Substitutions in a nanobody against a cyanobacterial HicB-like antitoxin

The target was a HicB-like antitoxin domain-containing protein from Cyanophyceae, with this sequence: MNCQYSILIQWSNEDQKYIVSLPEFGPYAHTHGNSYEEALKNGQEVLELLIEDYQARNKPLPKPSNLKVTVEV

The starting binder was a nanobody of 125 residues: EVQLVESGGGLVQPGGSLRLSCAASGVTFSINLMGWFRQAPGKGREFVATHRRIGSVGRTNYADSVKGRFTISRDNAGNSVYLQMNSLRAEDTAVYYCLFENLLYPPGSRSGDYWGQGTQVTVSS

The predicted pose of the binder on its target:
């Protein structure tokens, strides 16, 4: 999958899992894993399925977020 | 709260077939994962198969030891998962547990892992 969407992985003490967020796809686009590797794999799979679902429903894909860099003198 | 009801376990001869069913109630999201893990006596719980659902699309994943013999599927509503087990072997003997994971968390929610009570599968040689 050639995509430029963000994947955010954060540890949750409450859940004892790594929580994965896909922020371009809204506040409820989440998954999780028991390790960084598993969390990333799951996040990539969810991302693929979200893109497929958008395309199957003819929904426009969200715009990827860009890294914000402030460069001033 | 999600509740899982498993069925379809039993005693079968080697080479036989069984079909496990798991019905989920209390499902509130169209993005979720359901699947099957198993635990043989004296061993840890082992991954068997999963079906990850996002709206109208899904993806399956299988343990290498069951590929080509087991097939996971979901109903149209996506609230039940099935495991068709063919060409069963003595090594498939285990308690099979249904798993449900919420892939979306509303703010303040706990982990979305829910497990069934388990159903015994015995392959008698």
């Amino acid at each position: 999958m050639n995509c430029q969407y963000s994947i955010l992985i954060q540890w949750s003490n409450e859940d004892q899992k790594y929580i994965v967020s896909l922020p371009e796809f809204g506040p409820y686009a989440h998954t999780h894993g028991n390790s960084y590797e598993e969390a990333l794999k799951n996040g990539q799979e969810v991302l693929e399925l979200l893109i497929e679902d958008y395309q199957a429903r003819n929904k426009p894909l969200p715009k990827p977020s860009n890294l914000k860099v402030t460069v001033e003198v | 709260e999600v509740q899982l009801v498993e069925s379809g376990g039993g005693l079968v001869q080697p080479g036989g077939s069984l079909r496990l069913s798991c019905a989920a109630s209390g499902v509130t999201f169209s993005i979720n994962l359901m699947g099957w893990f198993r635990q043989a006596p004296g061993k840890g719980r082992e991954f068997v198969a999963t079906h990850r659902r996002i709206g109208s699309v899904g993806r399956t994943n299988y343990a290498d030891s069951v590929k080509g013999r087991f097939t996971i599927s979901r109903d149209n509503a996506g609230n039940s998962v099935y495991l068709q087990m063919n060409s069963l072997r003595a090594e498939d003997t285990a308690v099979y547990y249904c798993l449900f994971e919420n892939l979306l968390y509303p703010p303040g929610s706990r982990s979305g892992d829910y497990w069934g009570q388990g159903t015994q599968v015995t392959v008698s040689s």

Residues are numbered sequentially along each chain, not by an antibody scheme. All structures and binding effects described here came from computation, not measurement.

The site had two parts. The binder's CDR2 loop lay against a target helix, where the hydrophobic V46, L49 and L50 sat among the acidic E45, E48, E52 and D53. Its CDR3 loop met target strand residues K17, I19, H30, T31 and H32, along with the loop residue Y28. Each trial was built on the template, meaning the best design so far.

Trial 1. The substitutions were I54T+S56G, in CDR2. Binder I54 had rested on target V46, L49 and L50, while S56 had hydrogen-bonded to target D53 through backbone and side chain. The sequence containing I54T+S56G was predicted to bind the target more loosely and was set aside. It gave no reliable pose, so its contacts were unknown. Threonine probably covered the hydrophobic patch less well, and glycine may have loosened the loop.

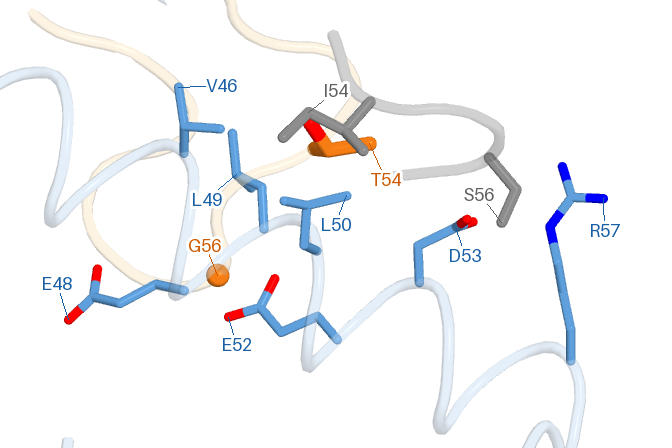
I54T+S56G laid onto the template's pose near target V46, L49, L50 and D53, with old side chains gray, new ones orange and target residues blue. Throughout, dashed lines are the polar contacts of just the one model drawn; some don't hold up in repeat predictions, and the text doesn't count them.

Trial 2. R59N+Y105L+P107F+G108R changed both loops. Binder R59 had formed salt bridges with target E48 and E52 and touched L49, and Y105 had lain against target I19, H30 and H32. P107 and G108 had grazed target Y28 and E14, respectively. The binder bearing these substitutions underperformed the template in the prediction. It could not be placed with confidence. Neutral asparagine cannot form salt bridges, a plausible cost beside an acidic helix, though any of the four changes could have contributed.

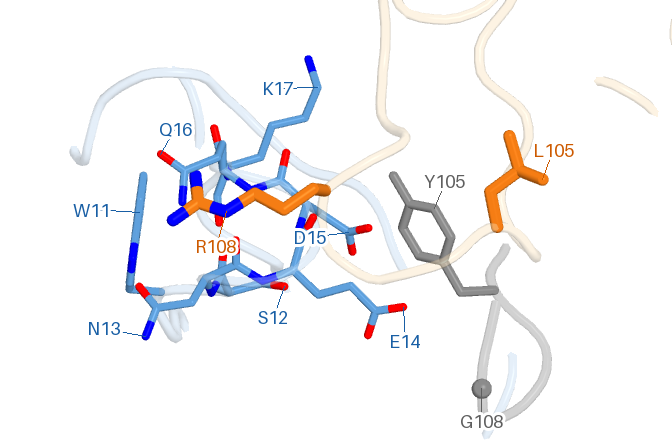
Y105L and G108R laid onto the template's pose near target E14, D15 and K17.

Trial 3. In G58V+Y105E, binder G58 had only brushed target L49, while Y105 had covered target I19, H30 and H32. Against the target, this variant was predicted to perform worse than the template. No dependable pose emerged. A charged glutamate may have been a poor neighbor for target I19, or valine may have restricted a backbone that glycine left free.

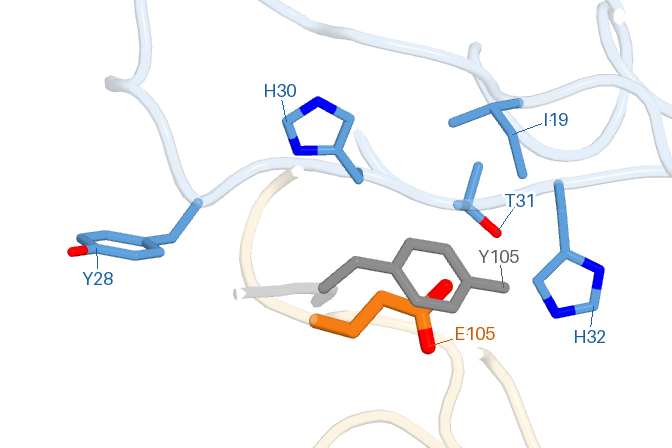
Y105E with target I19, H30 and H32.

Trial 4. S109Y+D113N altered the far end of CDR3. Binder S109 had made slight contact with target D15, and D113 had formed a salt bridge with target K17. The sequence containing the pair was predicted to bind more loosely, and its position on the target was uncertain. Asparagine keeps the shape of aspartate without the charge, so losing the attraction to lysine was a likely cause, although the bulky tyrosine could not be excluded.

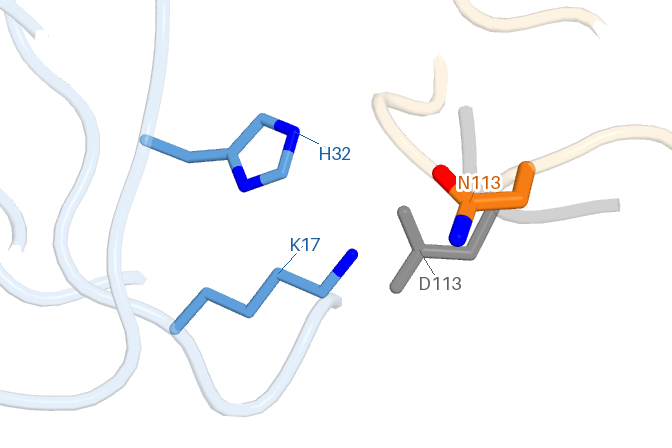
D113N with target K17 and H32.

Trial 5. Next came G58S+E101G+P106V+G112Y. Binder E101 had hydrogen-bonded to target H32, and P106 had leaned on target Y28. G58 had grazed target L49, and G112 had had no lasting contact. The binder bearing this set was computed to underperform the template, with no trustworthy pose. Removing a proline and adding a glycine may have made CDR3 more mobile, and so costlier to hold in place.

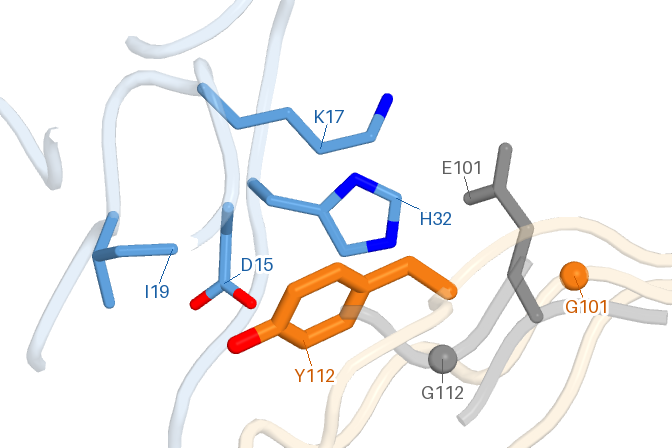
G112Y and E101G with target D15, K17, I19 and H32.

Trial 6. F29S+S56P+S109G+R110G touched all three CDRs. Binder S56 had hydrogen-bonded to target D53, S109 and R110 had skimmed the target's E14–D15 region, and F29 had made no steady contact. Against the target, the variant was predicted to do worse, so the starting design remained the template. The pose was unresolved. Proline has neither a backbone NH nor a hydroxyl to offer target D53, which may have mattered.

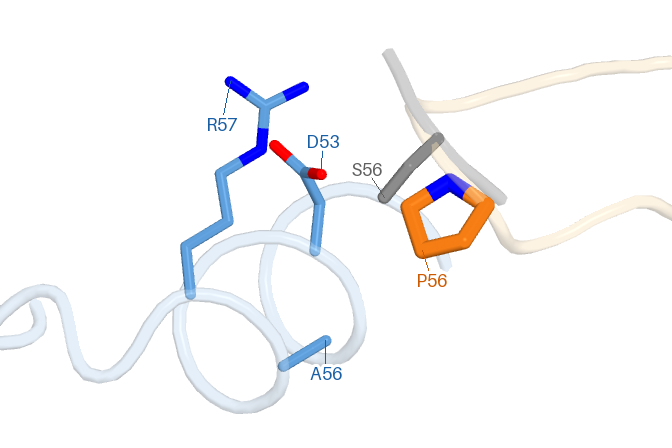
S56P with target D53, A56 and R57.

Trial 7. L104M+G112L lay within CDR3. Binder L104 had rested against target Y28 and A29, while G112 had not engaged the target. The sequence containing L104M+G112L was predicted to bind more tightly and became the template. M104 stayed on target Y28, and L112 reached target D15 and H32. Binder N61, in the framework, gained a hydrogen bond to target E45, and D113 gained one to target H32, while S56 lost its side-chain bond to target D53. Leucine probably filled space that glycine had left empty, although the two substitutions were not tested apart.

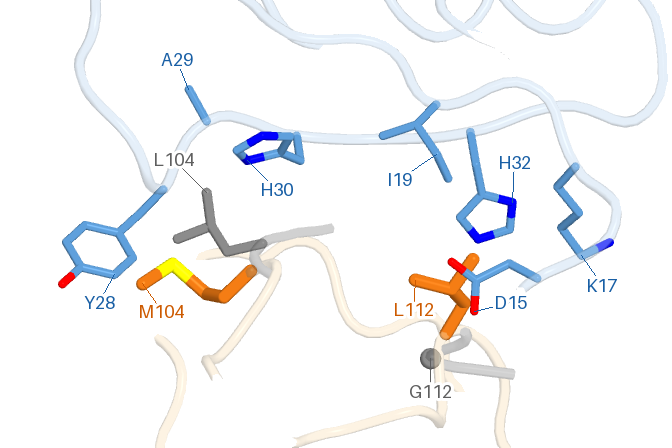
L104M+G112L with target D15, Y28, A29 and H32.

Trial 8. The substitutions were S56I+N102D+L103S+Y105V. Binder S56 had kept a backbone hydrogen bond to target D53, and N102 had had no regular partner. L103 had bonded backbone to backbone with target H30 and touched T31, while Y105 had by now hydrogen-bonded to target D15. The binder bearing all four was predicted to outperform the template and replaced it. I56 kept the backbone bond and added contact with target A56 and R57. S103 preserved the contacts of leucine, V105 made a backbone bond to target H30, and D102 remained unengaged. Binder M104 also reached target A29, and P107 reached I19. Wider nonpolar coverage of the helix and closer backbone pairing with the strand may both have helped.

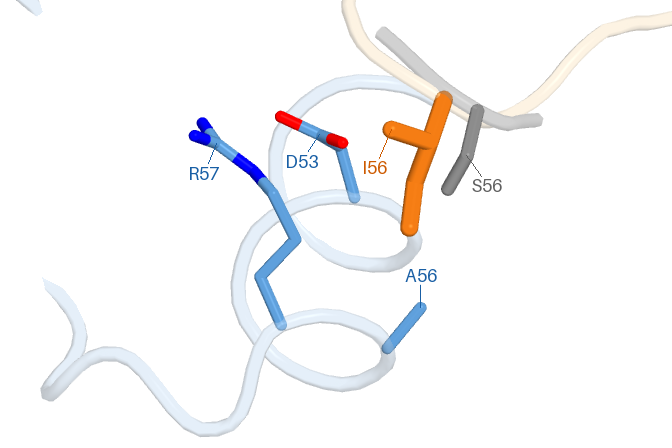
S56I with target D53, A56 and R57.

Trial 9. G55F+I56P changed neighbors in CDR2. Binder G55 had lightly touched target D53, while I56 had held its backbone bond to target D53 and lain against A56 and R57. Against the target, this variant performed far worse than the template in the prediction and yielded no credible pose. As in trial 6, proline may have prevented the backbone bond. Phenylalanine may also have strained a turn suited to glycine.

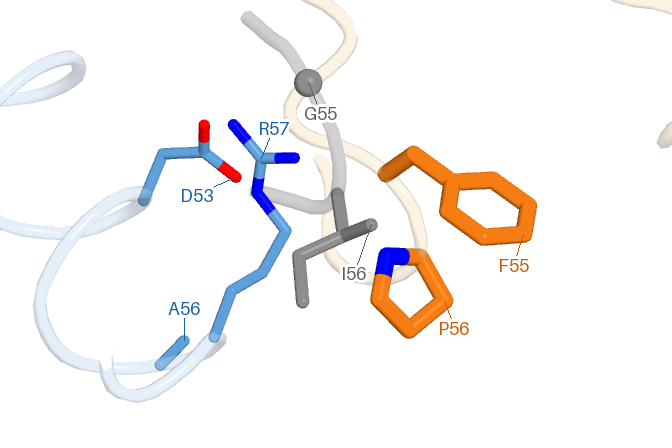
I56P and G55F laid onto the template's pose near target D53, A56 and R57.

Trial 10. In I54L+I56S, binder I54 had covered target V46, L49 and L50, and I56 had engaged target D53, A56 and R57. The sequence containing I54L+I56S was predicted to bind more loosely. L54 touched target L49, L50 and D53 but no longer V46, and S56 had no steady contact. Leucine branches farther from the backbone than isoleucine and apparently fitted the patch differently, while serine seemed too small to reach along the helix.

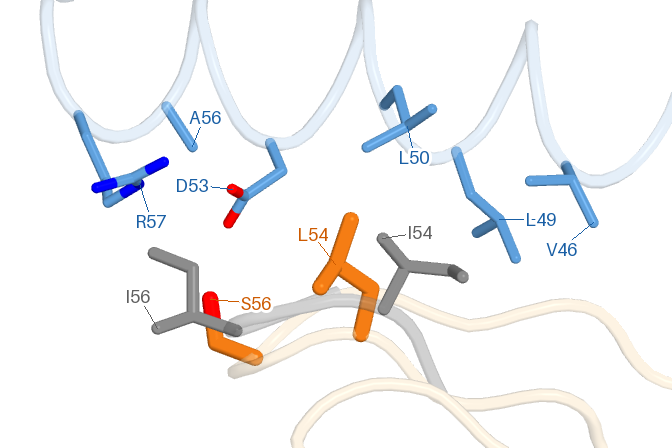
I54L+I56S with target V46, L49, L50, D53, A56 and R57.

Trial 11. I54L+M104L paired two conservative changes. Binder I54 had sat on target V46, L49 and L50, and M104 against target A29. The binder bearing them was predicted to underperform the template by a wide margin. L54 again traded target V46 for D53, and L104 only grazed target Y28. Binder R52 gained a hydrogen bond to target N42, but the unchanged I56 lost its hold on target D53, A56 and R57. Position 56 had now disengaged in both L54 variants, suggesting that isoleucine at 54 helped to seat the loop.

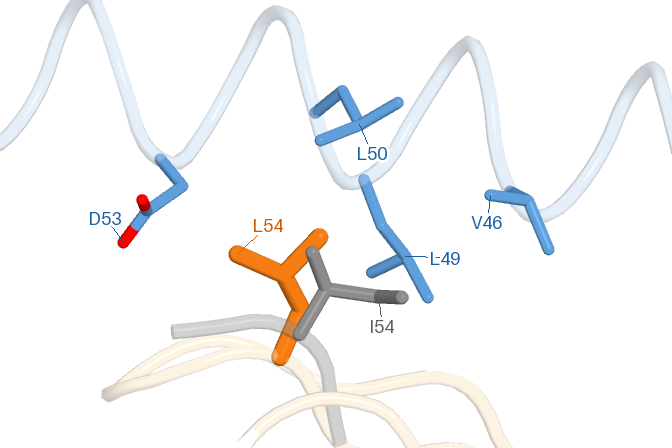
I54L with target V46, L49, L50 and D53.

Trial 12. R52H+G58T+S103G+P106I spanned both loops. Binder R52 had formed a salt bridge with target E45 and stretched across V46 and L49, which G58 had also brushed. S103 had contacted target H30 and T31, and P106 target Y28. Against the target, the variant was computed to perform far worse, without a reliable pose. Histidine is shorter than arginine and mostly uncharged, so it probably replaced neither the salt bridge nor the packing. The other changes may have disturbed the loop shapes.

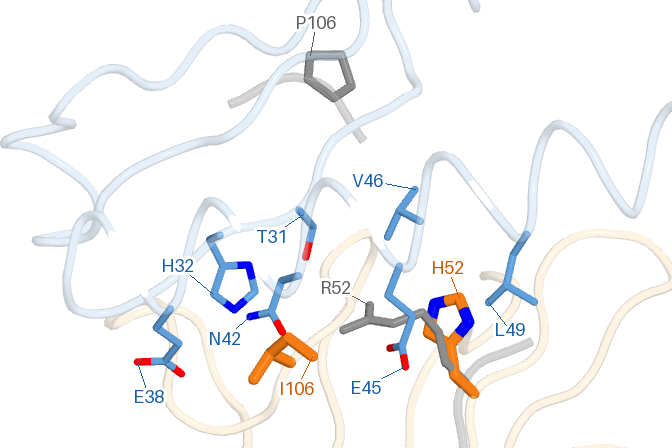
R52H and P106I laid onto the template's pose, with target N42, E45, V46 and L49.

Trial 13. In I54F+R59N, binder I54 had occupied the target's V46, L49 and L50 patch, while R59 had bridged to target E48 and E52 and touched E45 and L49. The sequence containing this pair was predicted to bind far more loosely, and no convincing placement was found. The aromatic ring may have been too large for the patch, and asparagine again removed a charge that complemented the helix.

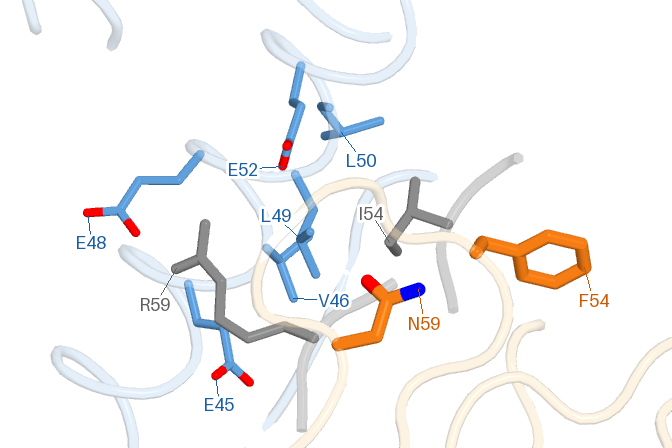
I54F+R59N laid onto the template's pose near target V46, E48, L49, L50 and E52.

Trial 14. The set was I56H+V57N+R59Y+P106V. Binder I56, V57 and R59 had together lined the target helix from E45 to R57, with V57 on target L49, E52 and D53. P106 had rested on target Y28. The binder bearing these substitutions fell far below the template in the prediction, and its pose was undetermined. Making two aliphatic residues polar while removing the arginine probably weakened both the hydrophobic and the electrostatic match.

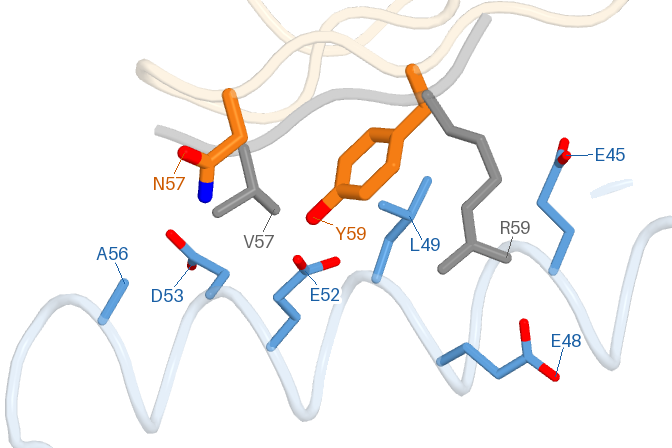
R59Y and V57N laid onto the template's pose near target E48, L49, E52 and D53.

Trial 15. The substitutions were N32T+G58N+E101S+S111P. Binder E101 had touched and hydrogen-bonded to target H32, G58 had grazed target L49, and N32 and S111 had had no lasting contacts. Against the target, this variant was predicted to perform better and became the template. The new side chains made little contact: S101 brushed target H32, N58 brushed L49, and T32 and P111 stayed clear. However, binder D102 now hydrogen-bonded to target T31 and H32, while M104 left target A29. Shortening residue 101 may have let the neighboring aspartate move in, and proline may have steadied the loop, but neither effect was isolated.

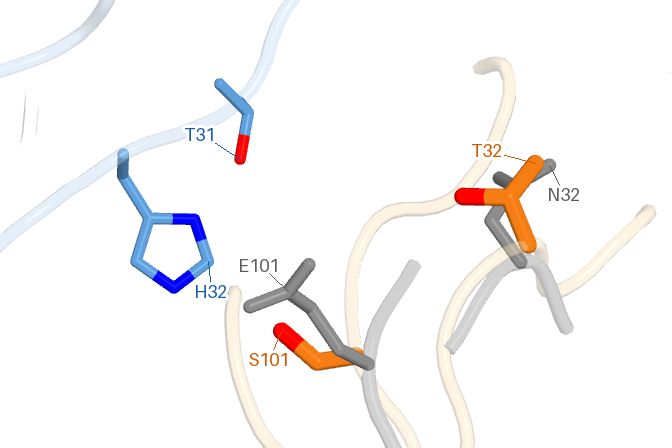
E101S and N32T with target T31 and H32.

Trial 16. In I54N+D102G+G108H+D113S, binder I54 had covered the hydrophobic patch of the target helix, and G108 had skimmed target D15. D102 had bonded to target T31 and H32, and D113 to target K17 and H32. The sequence containing these changes was predicted to bind far more loosely and could not be confidently positioned. It put a polar group on the patch and removed both aspartates, probably weakening the two halves of the interface at once.

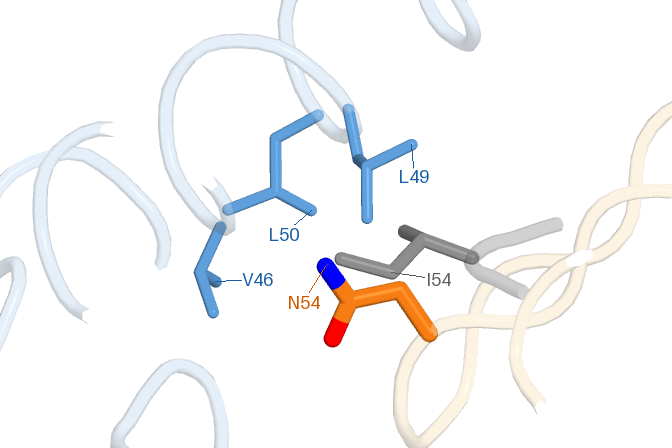
I54N with target V46, L49 and L50.

Trial 17. D102N+L112G restored two starting residues. Binder D102 had hydrogen-bonded to target T31 and H32, and L112 had lain against target D15, K17 and H32. The binder bearing D102N+L112G was predicted to underperform the template greatly. Both replacements only grazed target H32. Binder I54 lost target V46 and P107 lost I19, despite new hydrogen bonds from R52 to target N42 and from S103 to T31. The aspartate's charge, the leucine's bulk or both apparently anchored this end of CDR3.

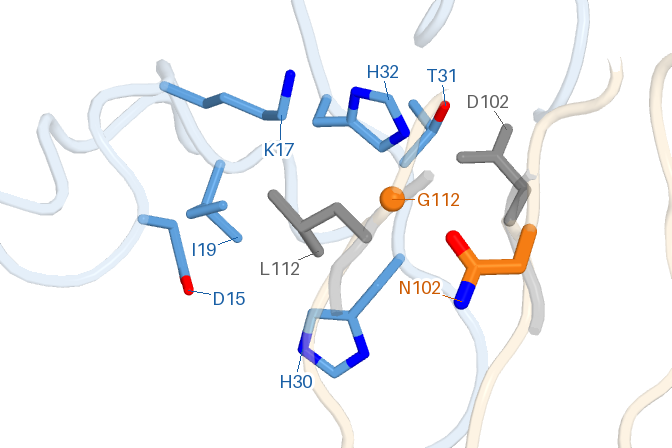
L112G and D102N with target D15, K17, T31 and H32.

Trial 18. The substitutions were I54H+G55Y+V57R+L112H. Binder I54 and V57 had flanked target L49, G55 had brushed target D53, and L112 had covered target D15, K17 and H32. Against the target, the variant was predicted to perform far worse and gave no dependable pose. Arginine might seem suited to an acidic helix, but this set replaced three aliphatic side chains with more polar ones, probably sacrificing close packing.

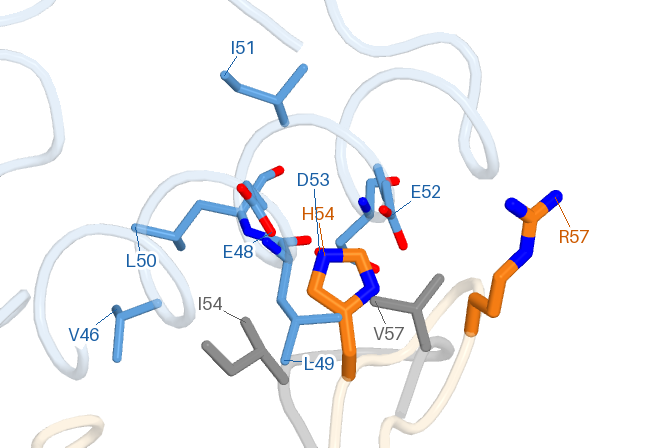
I54H and V57R laid onto the template's pose near target V46, L49, L50, E52 and D53.

Trial 19. In P106A+L112W, binder P106 had leaned on target Y28, and L112 on target D15, K17 and H32. The sequence containing P106A+L112W was predicted to bind far more loosely. A106 still touched target Y28, while W112 hydrogen-bonded to target D15 and spread onto I19 and H30. Yet the pose shifted: binder D102 lost target T31, to which S103 now bonded, and P107 lost target I19. Tryptophan may have won its extra contacts by displacing its neighbors, and alanine may have relaxed the loop.

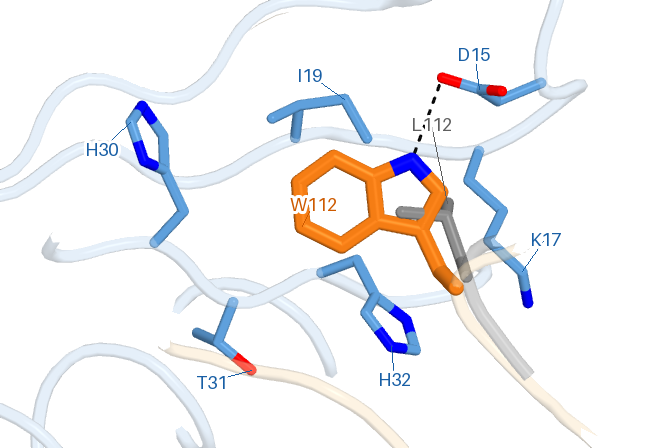
L112W with target D15, K17, I19, H30 and H32.

The best design overall was that of trial 15, carrying N32T+S56I+G58N+E101S+N102D+L103S+L104M+Y105V+S111P+G112L. It was predicted to bind far better than the starting nanobody, with moderate confidence in the modelled interface.

Its sequence was: EVQLVESGGGLVQPGGSLRLSCAASGVTFSITLMGWFRQAPGKGREFVATHRRIGIVNRTNYADSVKGRFTISRDNAGNSVYLQMNSLRAEDTAVYYCLFSDSMVPPGSRPLDYWGQGTQVTVSS

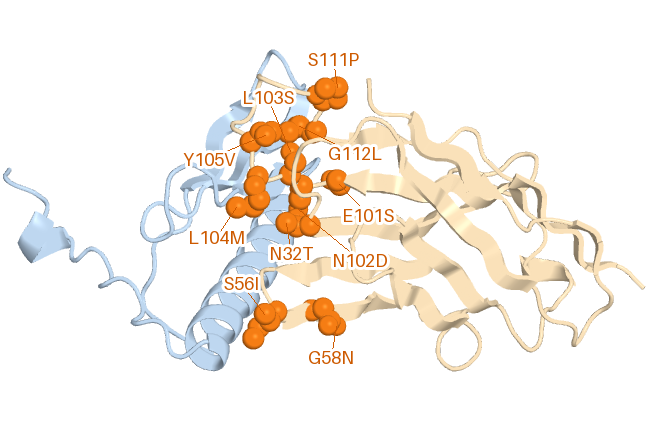
The whole final complex, with the target pale blue, the binder pale orange and side chains that differ from the start as orange spheres.

On the target helix, the predictions favored aliphatic side chains bordered by positive charge. Binder I54 covered target V46, L49 and L50, V57 lay on L49, and I56 reached A56 and R57 while bonding through its backbone to D53. Binder R52 paired with target E45, and R59 with E48 and E52, while N61 added a hydrogen bond to E45.

On the target strands, they favored aspartates at binder positions 102 and 113, facing target T31, H32 and K17, with a medium-sized leucine at 112. The modest side chains of binder S103 and V105 accompanied backbone bonds to target H30. Binder M104 and P106 gave target Y28 nonpolar partners, as P107 did for I19.

The predictions disfavored variants that replaced binder I54, even with leucine, put proline at 56, removed the arginines or aspartates, or exchanged L112 for glycine or an aromatic residue. Because substitutions always came in groups, these preferences remained inferences about individual positions. Overall, the favored designs filled unused space while preserving the charge pairs and backbone bonds around it.